A nanobody against the ArsD repressor

The target was the arsenical resistance operon trans-acting repressor ArsD from Moorella.

Target sequence: MAKVKVEIYDYPSSGGGCGCGCGGGAAMTTAAIKKQVGELQQQLEEKFAGQAEAVYIDLRAVPRDQVPSELRALTNGPYPAPLVVVDGTPRYAGDIPCEEIIKEVGNILA

Starting nanobody, numbered sequentially rather than by an antibody scheme: QVQLQESGGGLVQPGGSLRLSCAASGTFTIGYLVGWYRQAPGKERELVASILNDGSTYYAESVEGRFTISRDNVKNTLYLQMNSLKPEDTAMYYCRDYASGSWGQGTQVTVSS

Here is the predicted structure of the unmutated complex.
């Protein structure tokens, strides 16, 4: 059977775009996202051995007007990067909560 | 080896129809965002249509109303129904899974002039 995918979409985010000390809610940096995806992938492999994977997708490589409208709306509004999609469903934004993701993947595979 | 394989291309007369398929092999699952691209001789590869897991779509203006993208998540397969084909639709057609960054090898669509 096919693996459970956790897809982490990176994109320009207005959620943290103030830069003048507006407080929390900032999007993760691309570097932080990539690091956390790597950690998540390692934990998924350790726990689920080939039944799950985490992947990084750079949505900047797709022209904005060529993104399906629902995904564009999610990534162009109050949801700071990254958007975390678990098994085809958007679940989290602005953070990569590894423990929660691993629990959810485990429930899907059970 | 994880691979995407396109099929369903061929030679067709103007006004005809074709249905392209893109199948993933092994444990590979097509992701949340997937799409079809095409490349005519001497031109750059262009996005034709894309679809999310929830069914939300994008179509290039040149194909809207004539082409329909769909996906079957049980069969792990992406489709492109092409109706009212025109000579300008002649190209190599490729499927893409954005999560893996994978491209298929392509299937040729030729609409006779």
């Amino acid at each position: 059977m096919a693996k459970v995918k956790v897809e982490i979409y990176d994109y320009p985010s207005s959620g943290g775009g103030c830069g003048c000390g507006c407080g929390g809610g900032a999007a993760m940096t691309t570097a932080a996202i990539k690091k956390q995806v790597g950690e998540l992938q390692q934990q998924l492999e350790e726990k689920f051995a080939g039944q799950a994977e985490a992947v990084y997708i750079d949505l900047r490589a797709v022209p904005r007007d060529q993104v399906p409208s629902e995904l564009r709306a999610l990534t162009n509004g109050p949801y700071p990067a990254p958007l975390v999609v678990v098994d085809g469903t958007p679940r989290y934004a602005g953070d990569i909560p590894c423990e929660e993701i691993i629990k959810e993947v485990g429930n899907i595979l059970a | 080896q994880v691979q995407l394989q396109e099929s369903g291309g061929g030679l067709v007369q103007p006004g005809g129809s074709l249905r392209l398929s893109c199948a993933a092999s092994g444990t590979f699952t097509i992701g949340y965002l997937v799409g079809w691209y095409r490349q005519a001789p001497g031109k750059e590869r262009e996005l034709v249509a894309s679809i999310l897991n929830d069914g939300s779509t994008y179509y290039a203006e040149s194909v809207e109303g004539r082409f329909t993208i769909s996906r079957d998540n049980v069969k792990n397969t992406l489709y492109l129904q092409m109706n009212s084909l025109k000579p300008e639709d002649t190209a190599m057609y490729y499927c893409r899974d954005y999560a893996s960054g994978s491209w298929g090898q392509g299937t040729q669509v030729t609409v006779s002039s």

All structures and outcomes described here were computed, and none was confirmed by experiment.

The L52N/S56G variant was predicted to bind far more weakly than the starting design, the initial baseline. In the binder's CDR2, L52 had rested against target P68, E70 and L71, while S56 hydrogen-bonded to the E70 backbone. The variant docked differently, with N52 bonding to the backbone of target L74 and G56 grazing N76. Losing a hydrophobic side chain and a hydroxyl together may have unseated the loop.

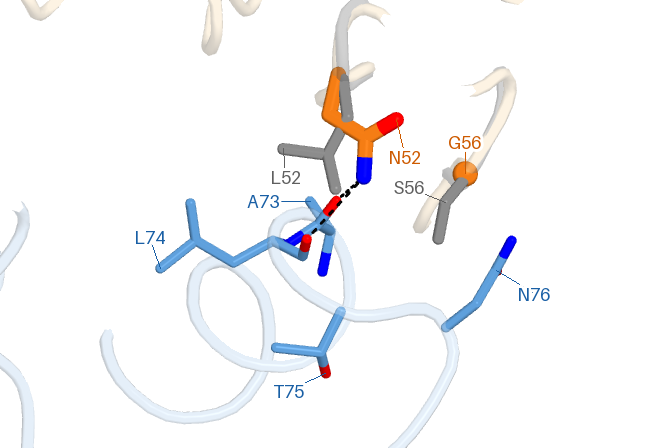
L52N and S56G near target L74 and N76, with the old binder laid onto the new pose, old side chains gray, new ones orange and target residues blue. Here and below, any dashes link polar atoms that lie close in one sampled model; some don't hold up in repeat predictions, and the text doesn't count them.

The G31E/L52H pair was predicted to reduce affinity sharply. Binder G31, in CDR1, had only brushed target K5 and E7, and the variant could not be placed reliably. Glutamate might have been repelled by E7, or the polar histidine might have suited target P68 and L71 poorly.

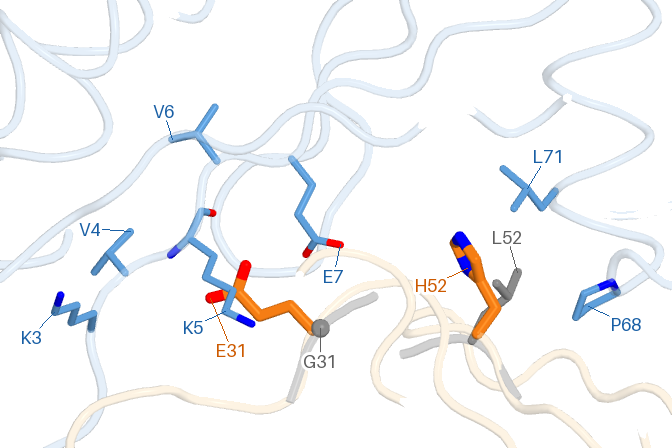
G31E and L52H on the earlier pose, near target K5, E7, P68 and L71.

With Y32W and D54G, the binder's predicted hold loosened greatly. Y32, in CDR1, had bonded through its backbone to target E7 and nestled among Y9, L71, V85, G88 and P90. No dependable complex emerged, although glycine removed a CDR2 charge close to target E70. Tryptophan may have been too large for the site, or glycine may have made CDR2 too flexible.

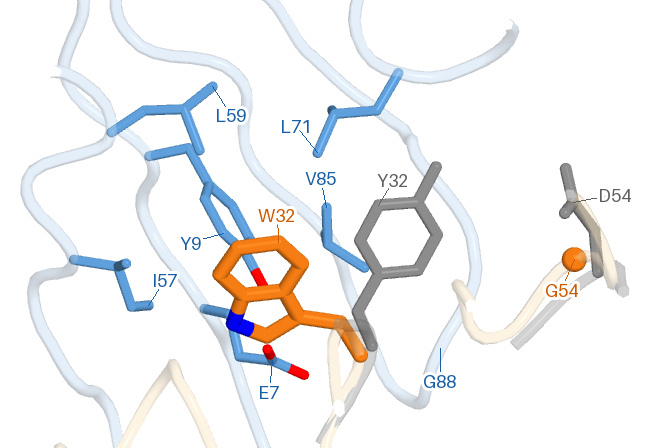
Y32W and D54G on the earlier pose, near target Y9, L71, V85 and G88.

L52F and S56T, applied together, yielded a much looser binder in the prediction, with no well-defined placement. Both kept the general chemistry of the original residue but added bulk, suggesting limited room where CDR2 met target P68, E70 and L71.

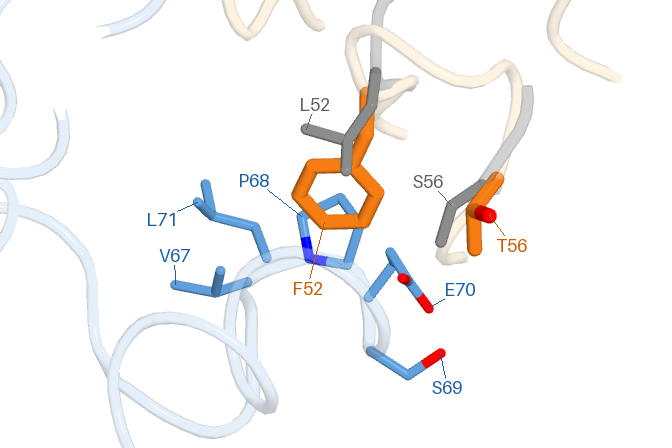
L52F and S56T on the earlier pose, near target P68, E70 and L71.

The A99S form was predicted to grip the target more tightly, and it became the baseline. In CDR3, alanine had simply touched target E7. Serine kept that contact and also lay against target K5, forming a hydrogen bond with it. A small hydroxyl apparently suited this charged strand, giving the lysine a partner with little added volume.

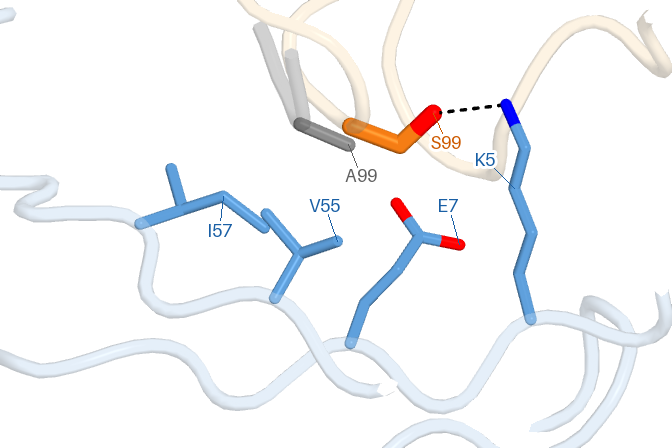
A99S beside target K5 and E7.

Next came Y32I with S99K, a predicted binder far looser than the baseline. Isoleucine removed the aromatic ring that had met target Y9, L71, V85 and P90. Lysine replaced the serine bonded to target K5 with a long side chain of the same charge as K5. Either could explain why the complex became uncertain.

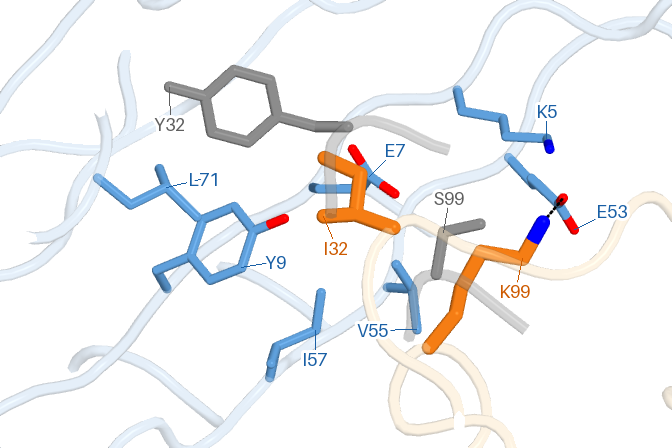
Y32I and S99K near target K5, E7, Y9 and L71.

The L52F/N53D variant's predicted binding fell far short of the baseline, and its position was unresolved. In CDR2, N53 had touched target G88 and hydrogen-bonded to its backbone. Aspartate has a similar shape but lacks the amide donor, while phenylalanine again enlarged the residue facing target P68 and L71.

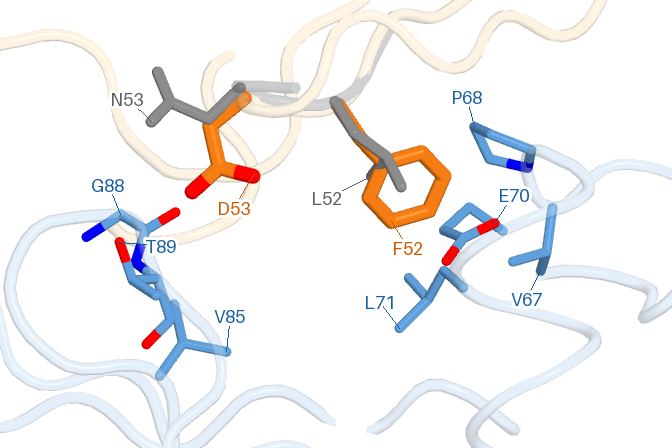
L52F and N53D on the earlier pose, near target P68, L71 and G88.

The T29P/S56D pair was predicted to enhance affinity, and both mutations entered the baseline. In CDR1, proline preserved the backbone hydrogen bond to target K5, while neighboring T27 gained contact with target K3, and F28 with K3 and V4. D56 kept serine's bonds to target S69 and the E70 backbone, added one to the S69 backbone, and leaned against P68 and E70. Proline may have steadied CDR1, and aspartate's bonding may have offset its charge near E70, but their contributions were not separated.

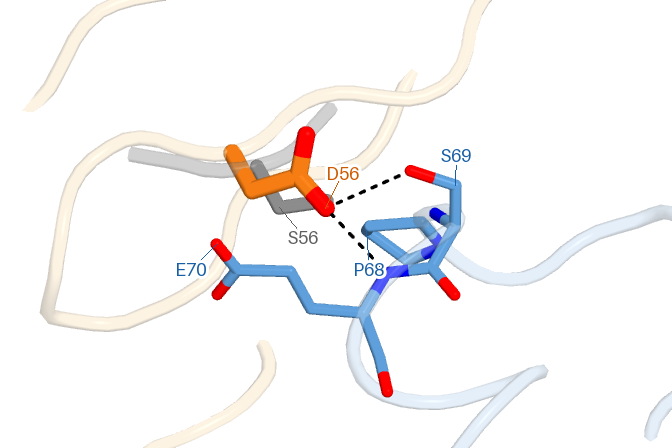
S56D beside target P68, S69 and E70.

With F28M and Y58T, the modelled hold slackened greatly. Binder F28 had spread across target K3, V4, Q51, A52 and E53, and Y58, in CDR2, had covered Q66, V67 and P68. Both aromatic rings were removed at once, and the variant had no credible docking to show which loss mattered.

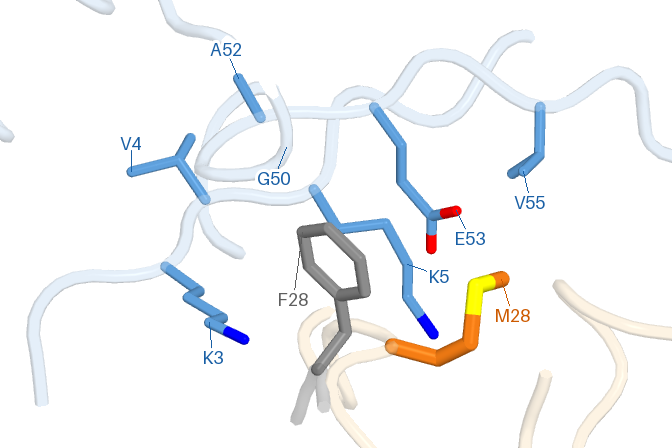
F28M on the earlier pose, near target K3, V4, A52 and E53.

I51V and L52D together yielded a far weaker predicted binder that could not be positioned with confidence. Binder I51 had only skimmed target P68, whereas L52 had lain against P68 and L71. The aspartate was the likelier cause, since it brought a charge to a hydrophobic patch beside the acidic target E70.

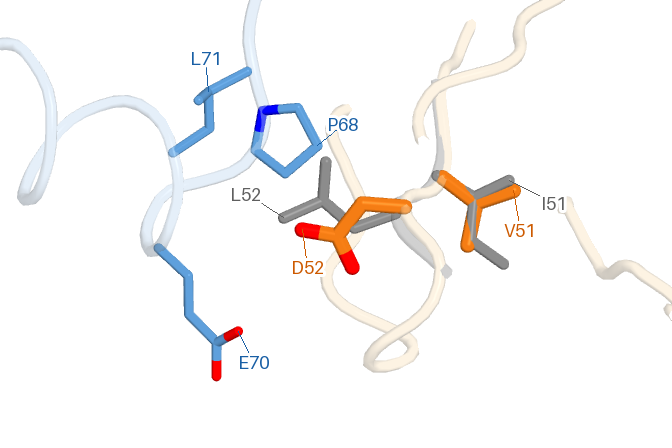
I51V and L52D on the earlier pose, near target P68, E70 and L71.

The N53D form was predicted to grip far less tightly, with no reliable complex. This mutation alone was therefore enough for a large loss. The asparagine had bonded to the backbone of target G88, where a carboxylate would face a carbonyl oxygen unfavorably. The new charge also fell close to the binder's own D54 and D56, which may have disturbed the loop.

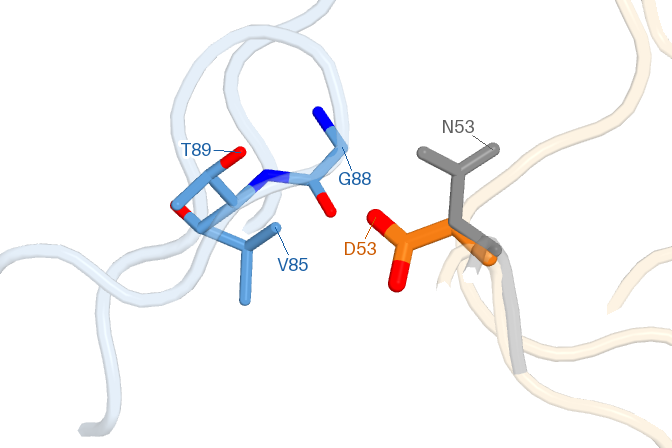
N53D on the earlier pose, near target V85, G88 and T89.

When P29Y was evaluated, the result was a much looser predicted binder than the baseline. The backbone bond to target K5 survived, but binder T27 lost contact with target K3, and F28 with V4 and Q51. Threonine and proline had both been accommodated here, so the bulky ring probably displaced the adjoining part of CDR1.

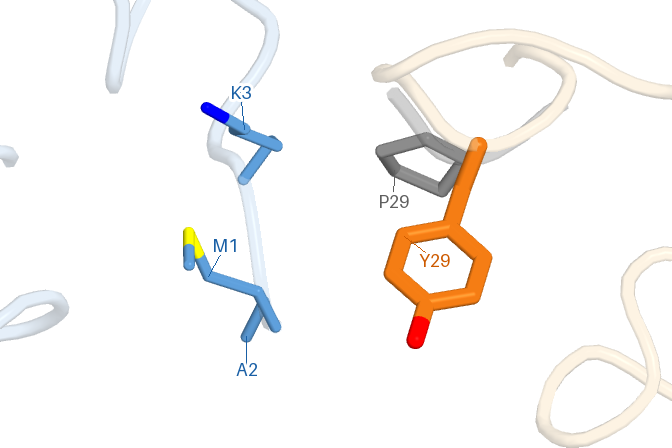
P29Y near target M1, A2 and K3.

The I30K/L52H variant was predicted to underperform the baseline by a wide margin, and its docking was uncertain. In CDR1, I30 had made only glancing contact with target K5, so lysine may have introduced repulsion there. Histidine again replaced the leucine against target P68 and L71 with a polar ring.

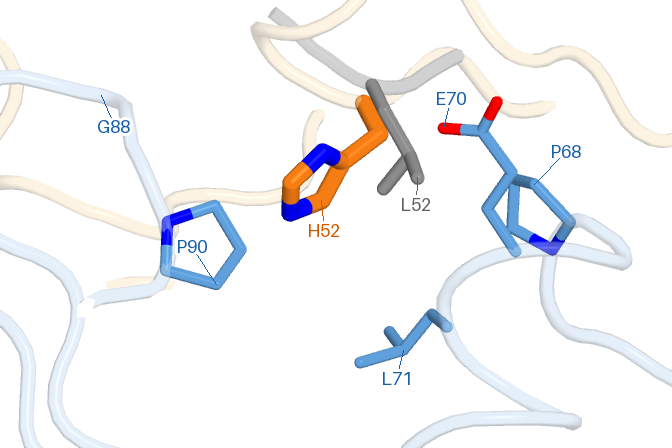
L52H on the earlier pose, near target P68, E70 and L71.

The L52I/D56F pair was computed to be strongly affinity-reducing, with no trustworthy arrangement of the chains. Phenylalanine could not reproduce the side-chain hydrogen bonds of binder D56 around target S69 and E70, a loss that removing the like charge might not repay. Isoleucine kept position 52 hydrophobic but branched closer to the backbone, possibly altering its fit against target P68 and L71.

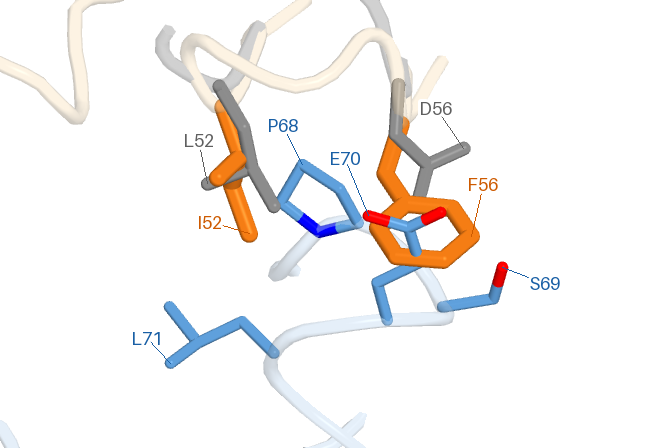
L52I and D56F on the earlier pose, near target P68, S69, E70 and L71.

With F28W and Y58S, the predicted hold tightened, and this variant became the baseline. W28 retained contact with target K3, Q51, A52 and E53, gave up V4, and reached K5 and G50. S58 stayed against target Q66 and P68 and formed hydrogen bonds to the D65 and Q66 backbones. Elsewhere, binder P29 met target K3, Y32 regained G88, and framework L47 made a backbone bond to Q66.

The broader indole and the small hydroxyl both appeared to suit their sites, though neither was tested alone. Binder N53 lost its bond to target G88 in this variant, suggesting that N53D had suffered from its charge more than from the missing bond.

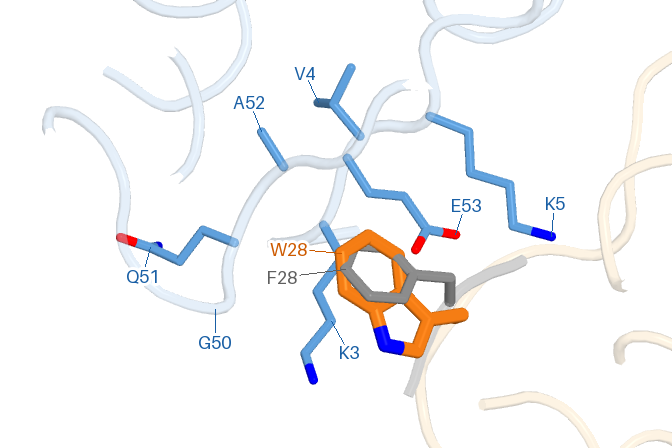
F28W among target K3, K5, G50, Q51, A52 and E53.

L33I and D97Y, applied together, yielded a far looser predicted binder without a settled position. In CDR1, L33 had touched target P68 and bonded through its backbone to Y9. In CDR3, D97 had formed a salt bridge with target K5, which tyrosine could not replace. That loss was a plausible cause, although isoleucine's branching may also have contributed.

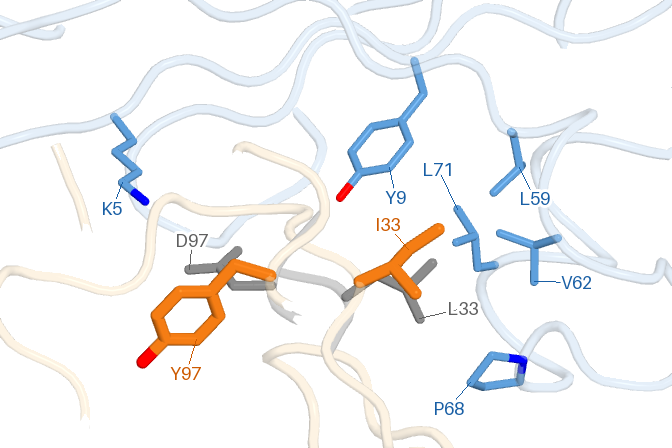
L33I and D97Y on the earlier pose, near target K5, Y9 and P68.

The best design carried F28W, T29P, S56D, Y58S and A99S. It was predicted to bind far better than the starting nanobody, with a confidently modelled interface.

Final sequence: QVQLQESGGGLVQPGGSLRLSCAASGTWPIGYLVGWYRQAPGKERELVASILNDGDTSYAESVEGRFTISRDNVKNTLYLQMNSLKPEDTAMYYCRDYSSGSWGQGTQVTVSS

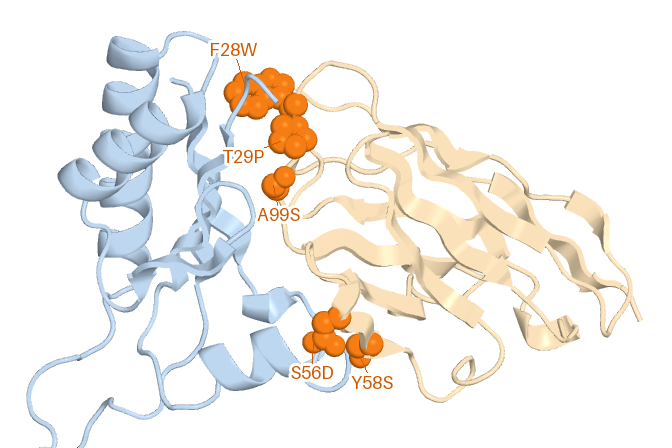
The final complex, with the target pale blue, the binder pale orange and side chains that differ from the start as orange spheres.

Along the target strand bearing K5, E7 and Y9, the predictions favored backbone hydrogen bonds from binder positions 29, 32 and 33, with an acidic D97 and a small hydroxyl at 99 to partner K5. They favored a broad aromatic residue at 28, over target K3 and G50 to E53, and a compact residue such as proline at 29. On the target stretch from D65 to L71, they favored leucine at 52 against P68 and L71, flanked by short hydrogen-bonding side chains, aspartate at 56 and serine at 58. Tyrosine remained the preferred residue at 32, among target Y9, L71, V85 and P90.

The clearest things to avoid were aspartate at 53 and tyrosine at 29, each of which caused a large predicted loss alone. Every variant that replaced Y32, L52 or D97 also fared far worse, but each carried a second mutation, so the case for keeping those residues was less direct.